The surface that the binder covers is a mostly helical stretch of a DUF1904 domain-containing protein from Bacillales, where acidic side chains lie beside valine, threonine and proline. The binder is an antibody Fv. Its residues carry the prefix VH or VL, target residues carry none, and numbering runs sequentially along each chain.

Target: MPYLRFKGFPDVFLEEITPKVVDEFAGIVQIPQEIVKIELLSYQIITNTPLSVEILMFQRAQEVHDAVAASIHGILSEHGYRNVHIFFVILNRNLYYKEGRPLE

Starting design: VH: EVQLVQSGAEVKKPGESLKISCKGSGYDFTWYYMGWVRQMPGKGLEWMGDINPGSGKTTYSEKFKVQVTISADKSISTAYLQWSSLKASDTAMYYCARGSLNLPGYRAIILLYWGQGTLVTVSS VL: DIVMTQTPLSLSVTPGQPASISCRSSQSLLHSNGNNYLHWYLQKPGQSPQLLIYKASNRFSGVPDRFSGSGSGTDFTLKISRVEAEDVGVYYCSQSLQDPITFGQGTKVEIK

In silico complex, binder last:
Amino acid sequence: MPYLRFKGFPDVFLEEITPKVVDEFAGIVQIPQEIVKIELLSYQIITNTPLSVEILMFQRAQEVHDAVAASIHGILSEHGYRNVHIFFVILNRNLYYKEGRPLE
Amino acid sequence: EVQLVQSGAEVKKPGESLKISCKGSGYDFTWYYMGWVRQMPGKGLEWMGDINPGSGKTTYSEKFKVQVTISADKSISTAYLQWSSLKASDTAMYYCARGSLNLPGYRAIILLYWGQGTLVTVSS
Amino acid sequence: DIVMTQTPLSLSVTPGQPASISCRSSQSLLHSNGNNYLHWYLQKPGQSPQLLIYKASNRFSGVPDRFSGSGSGTDFTLKISRVEAEDVGVYYCSQSLQDPITFGQGTKVEIK
């Protein structure tokens, strides 16, 4: 289910880090790698906006969210992207639909 | 860092077999296409084909489809290009090049990182 | 097969001056996703090719900003704003929109 939306990054860079991001995210959240969705969003900057990673997922323990944010920050920092804002959009399982049916 | 290290130069006679190698390091070998490119002496670049090292699926240029075999051994992060019977016209520099992600979908491959090349000389 | 045609085939440039290389494809390289699958490579003397520009206009990691790419569809241009001695070599355009991947014939850039 989770969607990791990277905003403002070069697409080839995102492709280079994809294996590590998927591996670490799936390990921390304890989900199969194949359900981790990585997206690159194009957007127009209007005000002074940092690069960002928006993570759409179901709520987990705060320690899990902290570990995910630390993992992504570490990967990005290794490649010189240090001022990236990382935030979560928490979804409800009963409002997530597949083939017309909610997951709960 | 991504590195592609190819096997050394080869001097062969017509009719001999040959298998040259390309070892990838610094990345997850099975997530990206590995391509092979030929450069004949004094000539430009020709894509020969590629492999998805994760699935083993190969794609060949029609020009090279029956002339070479592309393979990989993911346990040692190594791709191969091989001939069963070399011809003098196979004399060329051969490059491996690591491509784009090999996830399902259409395949618009970008050859991002290149090996140092393997010179193959075939003469009597 | 998509044929890639470069002009000029050879270019002598005074150091510090601009250079421009043109690439024309026999078919549009514009994908339905909005990207042009046209790439530029430099092969310096005695070296492997190296990627400079991908998808028409994006500089690859570590490529100096004096290199820029432009164009869409069938007509593409690589520009070097101020040529330096280390820029000598053969420049190739390439398409990867459809198999087989094909390359232009190359443009040799020299310092005069």
């Amino acid at each position: 289910m989770p969607y990791l939306r990277f905003k403002g990054f070069p697409d080839v860079f995102l492709e280079e880090i994809t294996p590590k991001v998927v591996d670490e995210f799936a390990g921390i959240v304890q989900i199969p790698q194949e359900i981790v969705k990585i997206e690159l969003l194009s957007y127009q900057i209007i005000t002074n906006t940092p690069l960002s990673v928006e993570i759409l997922m179901f709520q987990r323990a705060q320690e899990v969210h902290d570990a995910v944010a630390a993992s992504i920050h570490g990967i990005l920092s290794e490649h010189g992207y240090r001022n990236v804002h990382i935030f979560f959009v928490i979804l409800n399982r009963n409002l997530y639909y597949k083939e017309g049916r909610p997951l709960e | 860092e991504v590195q592609l290290v190819q096997s050394g130069a080869e001097v062969k006679k017509p009719g001999e077999s040959l298998k040259i190698s390309c070892k990838g390091s610094g990345y997850d070998f099975t997530w990206y296409y590995m391509g092979w490119v030929r450069q004949m002496p004094g000539k430009g670049l020709e894509w020969m084909g590629d492999i998805n090292p994760g699935s083993g699926k190969t794609t060949y240029s029609e020009k090279f489809k029956v002339q070479v075999t592309i393979s990989a051994d993911k346990s040692i992060s190594t791709a191969y290009l091989q001939w069963s019977s070399l011809k003098a016209s196979d004399t060329a520099m051969y490059y491996c090049a690591r491509g784009s992600l090999n996830l399902p979908g259409y395949r618009a491959i970008i050859l991002l990182y290149w090996g140092q090349g393997t010179l193959v000389t075939v003469s009597s | 097969d998509i044929v890639m045609t470069q002009t000029p085939l050879s270019l002598s440039v005074t150091p510090g001056q601009p250079a421009s290389i043109s690439c024309r494809s026999s078919q549009s390289l514009l994908h339905s996703n909005g990207n042009n699958y046209l790439h530029w490579y430099l092969q310096k003397p005695g070296q492997s090719p190296q990627l400079l520009i991908y998808k028409a206009s994006n500089r690859f990691s570590g490529v100096p900003d004096r290199f820029s790419g432009s164009g869409s569809g069938t007509d593409f241009t690589l520009k070097i704003s101020r040529v330096e001695a280390e820029d000598v070599g053969v420049y190739y355009c390439s398409q990867s929109l459809q198999d087989p991947i094909t390359f232009g014939q190359g443009t040799k850039v020299e310092i005069k």

All structures and outcomes here are computed, so every statement about binding rests on prediction rather than measurement.

At the start, CDR-H1 lies over E15, E16, T18, P19 and V22. CDR-H3 shares part of this patch, with VH R98 forming a salt bridge to E16, while VL meets D11 and V12. Each new design is made from, and compared with, the best so far, called the working design.

The first design carries VH W31F in CDR-H1, where the tryptophan rests against T18, P19 and V22. The calculation strongly disfavors it, and the starting design stays. No reliable binding arrangement emerges, so new contacts cannot be assigned. Phenylalanine is still aromatic, but may be too small to span the patch that the indole covers.

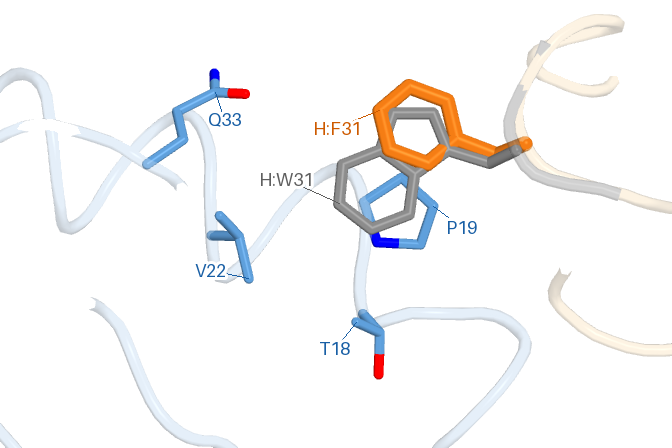
VH W31F is shown with T18, P19, V22 and Q33, with the old side chain in gray, the new one in orange and target residues in blue. In every panel, a dashed line is a polar contact in that particular model; some don't hold up in repeat predictions, and the text doesn't count them.

The next design pairs VH D28E in CDR-H1 with VH L103R in CDR-H3. The aspartate touches P19, while the leucine has no lasting target contact. This pair is favored and enters the working design. VH E28 still touches P19, and VH R103 forms a salt bridge with E15. Elsewhere, VH Y32 gains packing against E16, VL Y54 loses its hydrogen bond to D11, and VL F60 leaves V12. The new charge pair is a plausible benefit, although the two mutations are not separated here.

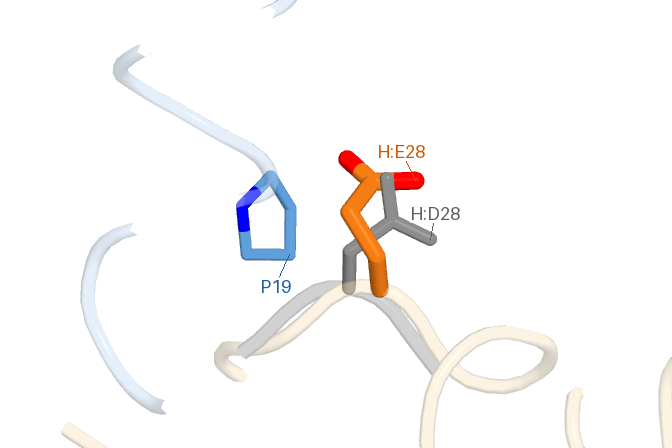
VH D28E is shown beside P19.

VH Y32F and VH A108H come together. The CDR-H1 tyrosine hydrogen-bonds to the backbone of E15 and E16 and lies against E16 and P19, whereas the CDR-H3 alanine has no stable partner on the target. The calculation favors this design, and both mutations are kept. VH F32 lacks the hydrogen-bonding hydroxyl but packs against E15, E16 and P19, and VH L101 gains a backbone hydrogen bond to E15. VH H108 makes no persistent contact. The loops may settle better without the hydroxyl, though an indirect effect of the histidine is also possible.

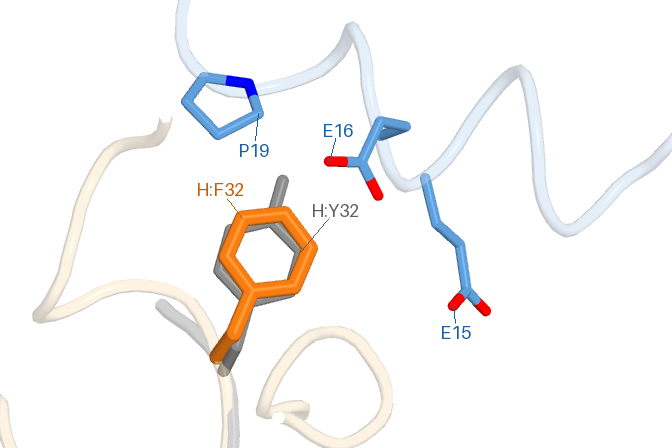
VH Y32F is shown with E15, E16 and P19.

VH R103Y replaces the arginine that pairs with E15. It is disfavored, and the arginine stays. The tyrosine finds no lasting contact, although VL Y54 regains its hydrogen bond to D11. A neutral ring probably cannot make up for a positive charge next to this glutamate.

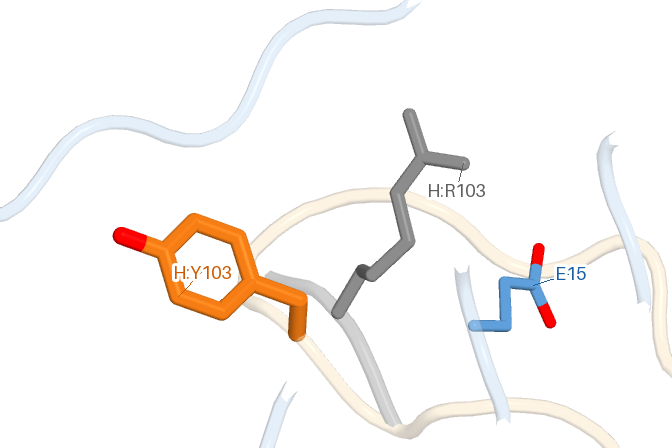
VH R103Y is shown beside E15.

VH F32M and VH L101K alter side chains that share a patch. The phenylalanine touches E15, E16 and P19, and the CDR-H3 leucine touches E15, T18 and P19 while making its backbone hydrogen bond to E15. The combination is strongly disfavored and is dropped. The Fv cannot be placed on the target with confidence. Losing a flat ring, putting a charge into a packed site, or both could be responsible.

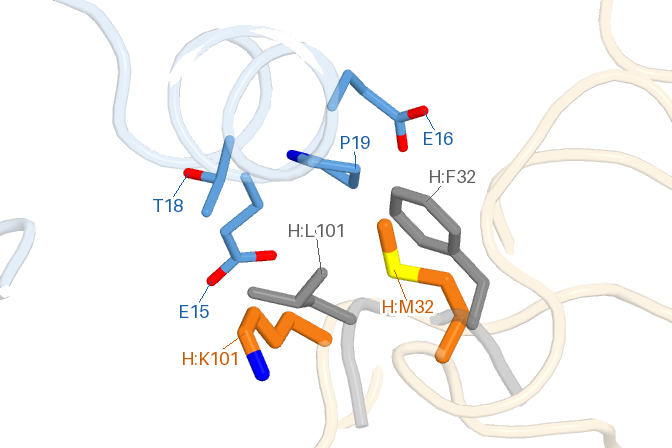
VH L101K and VH F32M are shown with E15, E16, T18 and P19.

VH L101S changes only that leucine, which lies against E15, T18 and P19. The calculation disfavors it by a wide margin, leaving the working design as it is. There is no trustworthy model of the complex. Since serine could in principle make the same backbone hydrogen bond, the result suggests that leucine's nonpolar bulk matters.

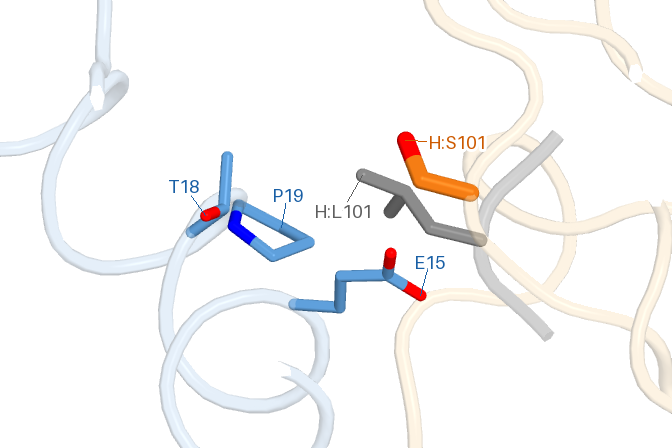
VH L101S is shown with E15, T18 and P19.

VH E28A shortens the CDR-H1 glutamate that touches P19. The calculation favors the change, and alanine joins the working design. VH A28 keeps the contact with P19. A methyl group seems sufficient against the proline ring, and removing a negative charge may ease repulsion from this acidic surface.

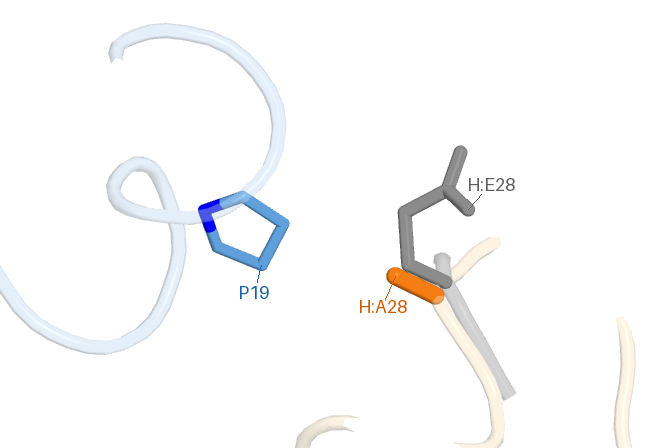
VH E28A is shown beside P19.

Another design combines VH L101R with VL Q98T in CDR-L3. The leucine now packs against E15 and T18 and keeps its backbone hydrogen bond, while the glutamine has no steady hold on the target. Strongly disfavored, the pair is set aside. No dependable binding geometry is predicted. Arginine may fit the leucine's site poorly despite the nearby acid, but this design alone cannot apportion the loss.

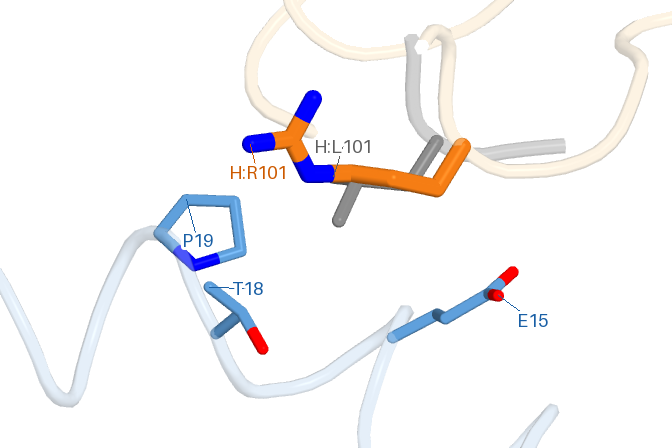
VH L101R is shown with E15, T18 and P19.

VL N35S changes a CDR-L1 asparagine that does not consistently reach the target. The calculation is essentially indifferent, and the asparagine is retained. Serine makes no lasting contact either, which probably explains why the exchange matters little.

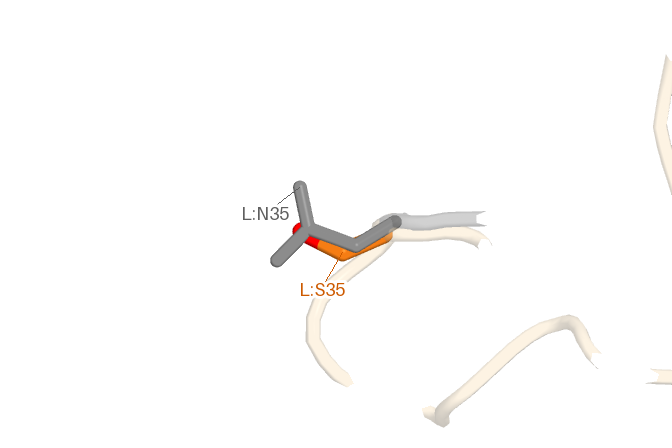
VL N35S is shown, with no target residue near enough to be drawn.

VH W31F is next paired with VH L101N. The tryptophan covers T18, P19 and V22, and the leucine meets E15 and T18. This design is heavily disfavored, and neither mutation is kept. Its placement is too uncertain for contacts to be read. Because VH W31F is damaging alone in the starting design, the cost of the polar asparagine remains unknown.

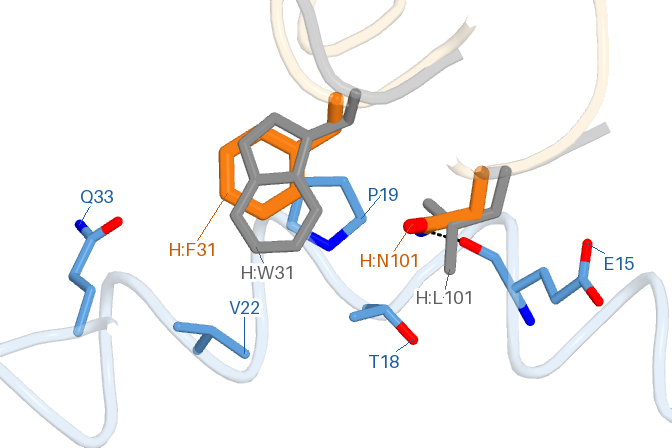
VH L101N and VH W31F are shown with E15, T18, P19, V22 and Q33.

A further design joins VH W31F to VL K55H in CDR-L2, changing both the tryptophan over T18, P19 and V22 and the lysine that forms a salt bridge with D11. The calculation strongly disfavors it, so the working design stands. VH F31 reaches only P19, and VL H55 merely grazes D11. The smaller ring covers less surface, and histidine is shorter than lysine and mostly uncharged, so both may contribute.

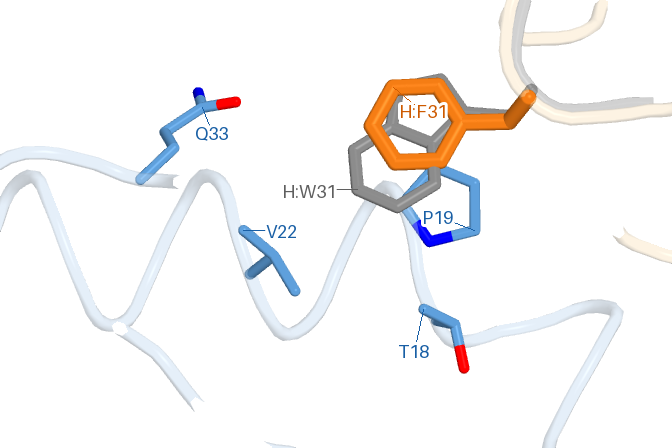
VH W31F is shown with T18, P19, V22 and Q33.

VH A28Y and VH R103F replace the alanine on P19 and the arginine paired with E15. Together they are strongly disfavored and are not carried forward. VH Y28 packs against P19, K20 and D23 and hydrogen-bonds to D23, while VH F103 has no stable contact. VL Y54 recovers its hydrogen bond to D11, and VL F60 returns to V12. Added contacts thus need not improve a design. The lost salt bridge is a likely cost, and the bulky tyrosine may bring one of its own.

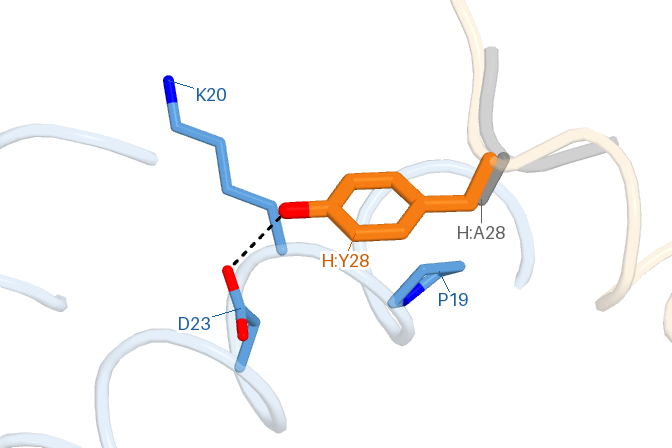
VH A28Y is shown with P19, K20 and D23.

VL Q98T is now made alone, at the CDR-L3 glutamine that lacks a regular target partner. It is neither favored nor disfavored to any clear degree, and the glutamine stays. Threonine also fails to engage the target consistently. This points to VH L101R as the likely source of the loss when the two are combined.

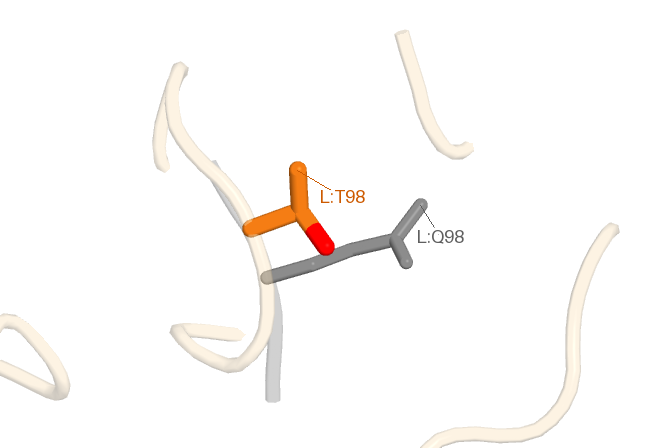
VL Q98T is shown, with no target residue close enough to appear.

VH R103Q puts a neutral polar side chain in place of the arginine that bridges to E15. The calculation disfavors it, and arginine remains. Glutamine forms no durable contact. As with tyrosine here, the ability to hydrogen-bond appears to be no substitute for arginine's charge and reach.

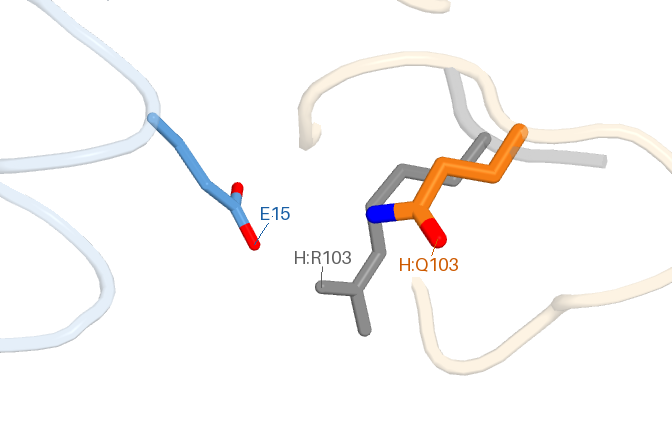
VH R103Q is shown beside E15.

VH F32Y is combined with VL Y54L, a framework mutation. The phenylalanine lies against E15, E16 and P19, and the VL tyrosine against V12. The pair is disfavored and is not adopted. VH Y32 again hydrogen-bonds to the backbone of E15 and E16 and packs against E16 and P19, but no longer against E15. VL L54 still touches V12. The contacts do not clearly explain the loss, and either mutation could cause it.

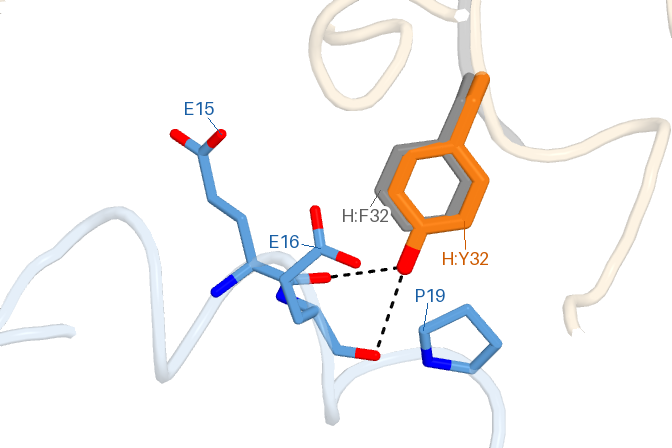
VH F32Y is shown with E15, E16 and P19.

The best design overall is the working design established by VH E28A. Relative to the start it carries VH D28A, VH Y32F, VH L103R and VH A108H. The calculation strongly favors it over the starting design, and its interface is predicted with moderate confidence.

Final design: VH: EVQLVQSGAEVKKPGESLKISCKGSGYAFTWFYMGWVRQMPGKGLEWMGDINPGSGKTTYSEKFKVQVTISADKSISTAYLQWSSLKASDTAMYYCARGSLNRPGYRHIILLYWGQGTLVTVSS VL: DIVMTQTPLSLSVTPGQPASISCRSSQSLLHSNGNNYLHWYLQKPGQSPQLLIYKASNRFSGVPDRFSGSGSGTDFTLKISRVEAEDVGVYYCSQSLQDPITFGQGTKVEIK

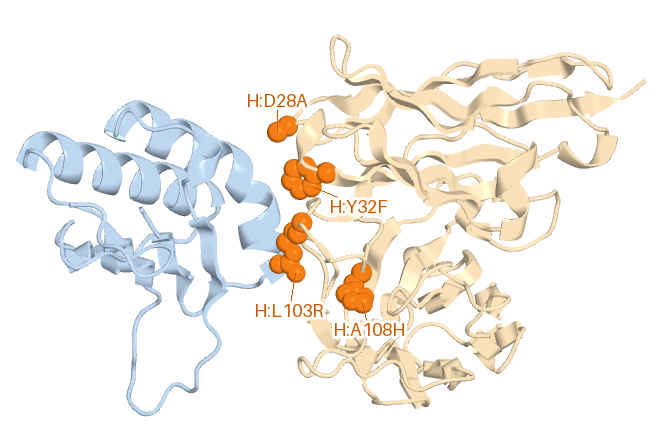
The whole final complex is shown with the target in pale blue, the binder in pale orange and the side chains that differ from the start as orange spheres.

Against this target, the predictions favor nonpolar packing along the helix, combined with positive charges that meet its acids. The packing calls for a broad tryptophan at VH 31 over T18, P19 and V22, a leucine at VH 101 against E15 and T18, and an aromatic ring at VH 32. Phenylalanine appears preferable to tyrosine there, though the two are compared only alongside other mutations. At VH 28, a small neutral alanine is favored over glutamate beside P19.

The charge pairs are VH R103 with E15, VH R98 with E16 and VL K55 with D11, of which only the first is tested by single mutations. VL Y54 adds packing against V12, while the mild exchanges at VL 35 and VL 98 make little difference. The predictions argue against shrinking the ring at VH 31, removing the charge at VH 103, or placing a polar or charged side chain at VH 101, even with a glutamate close by.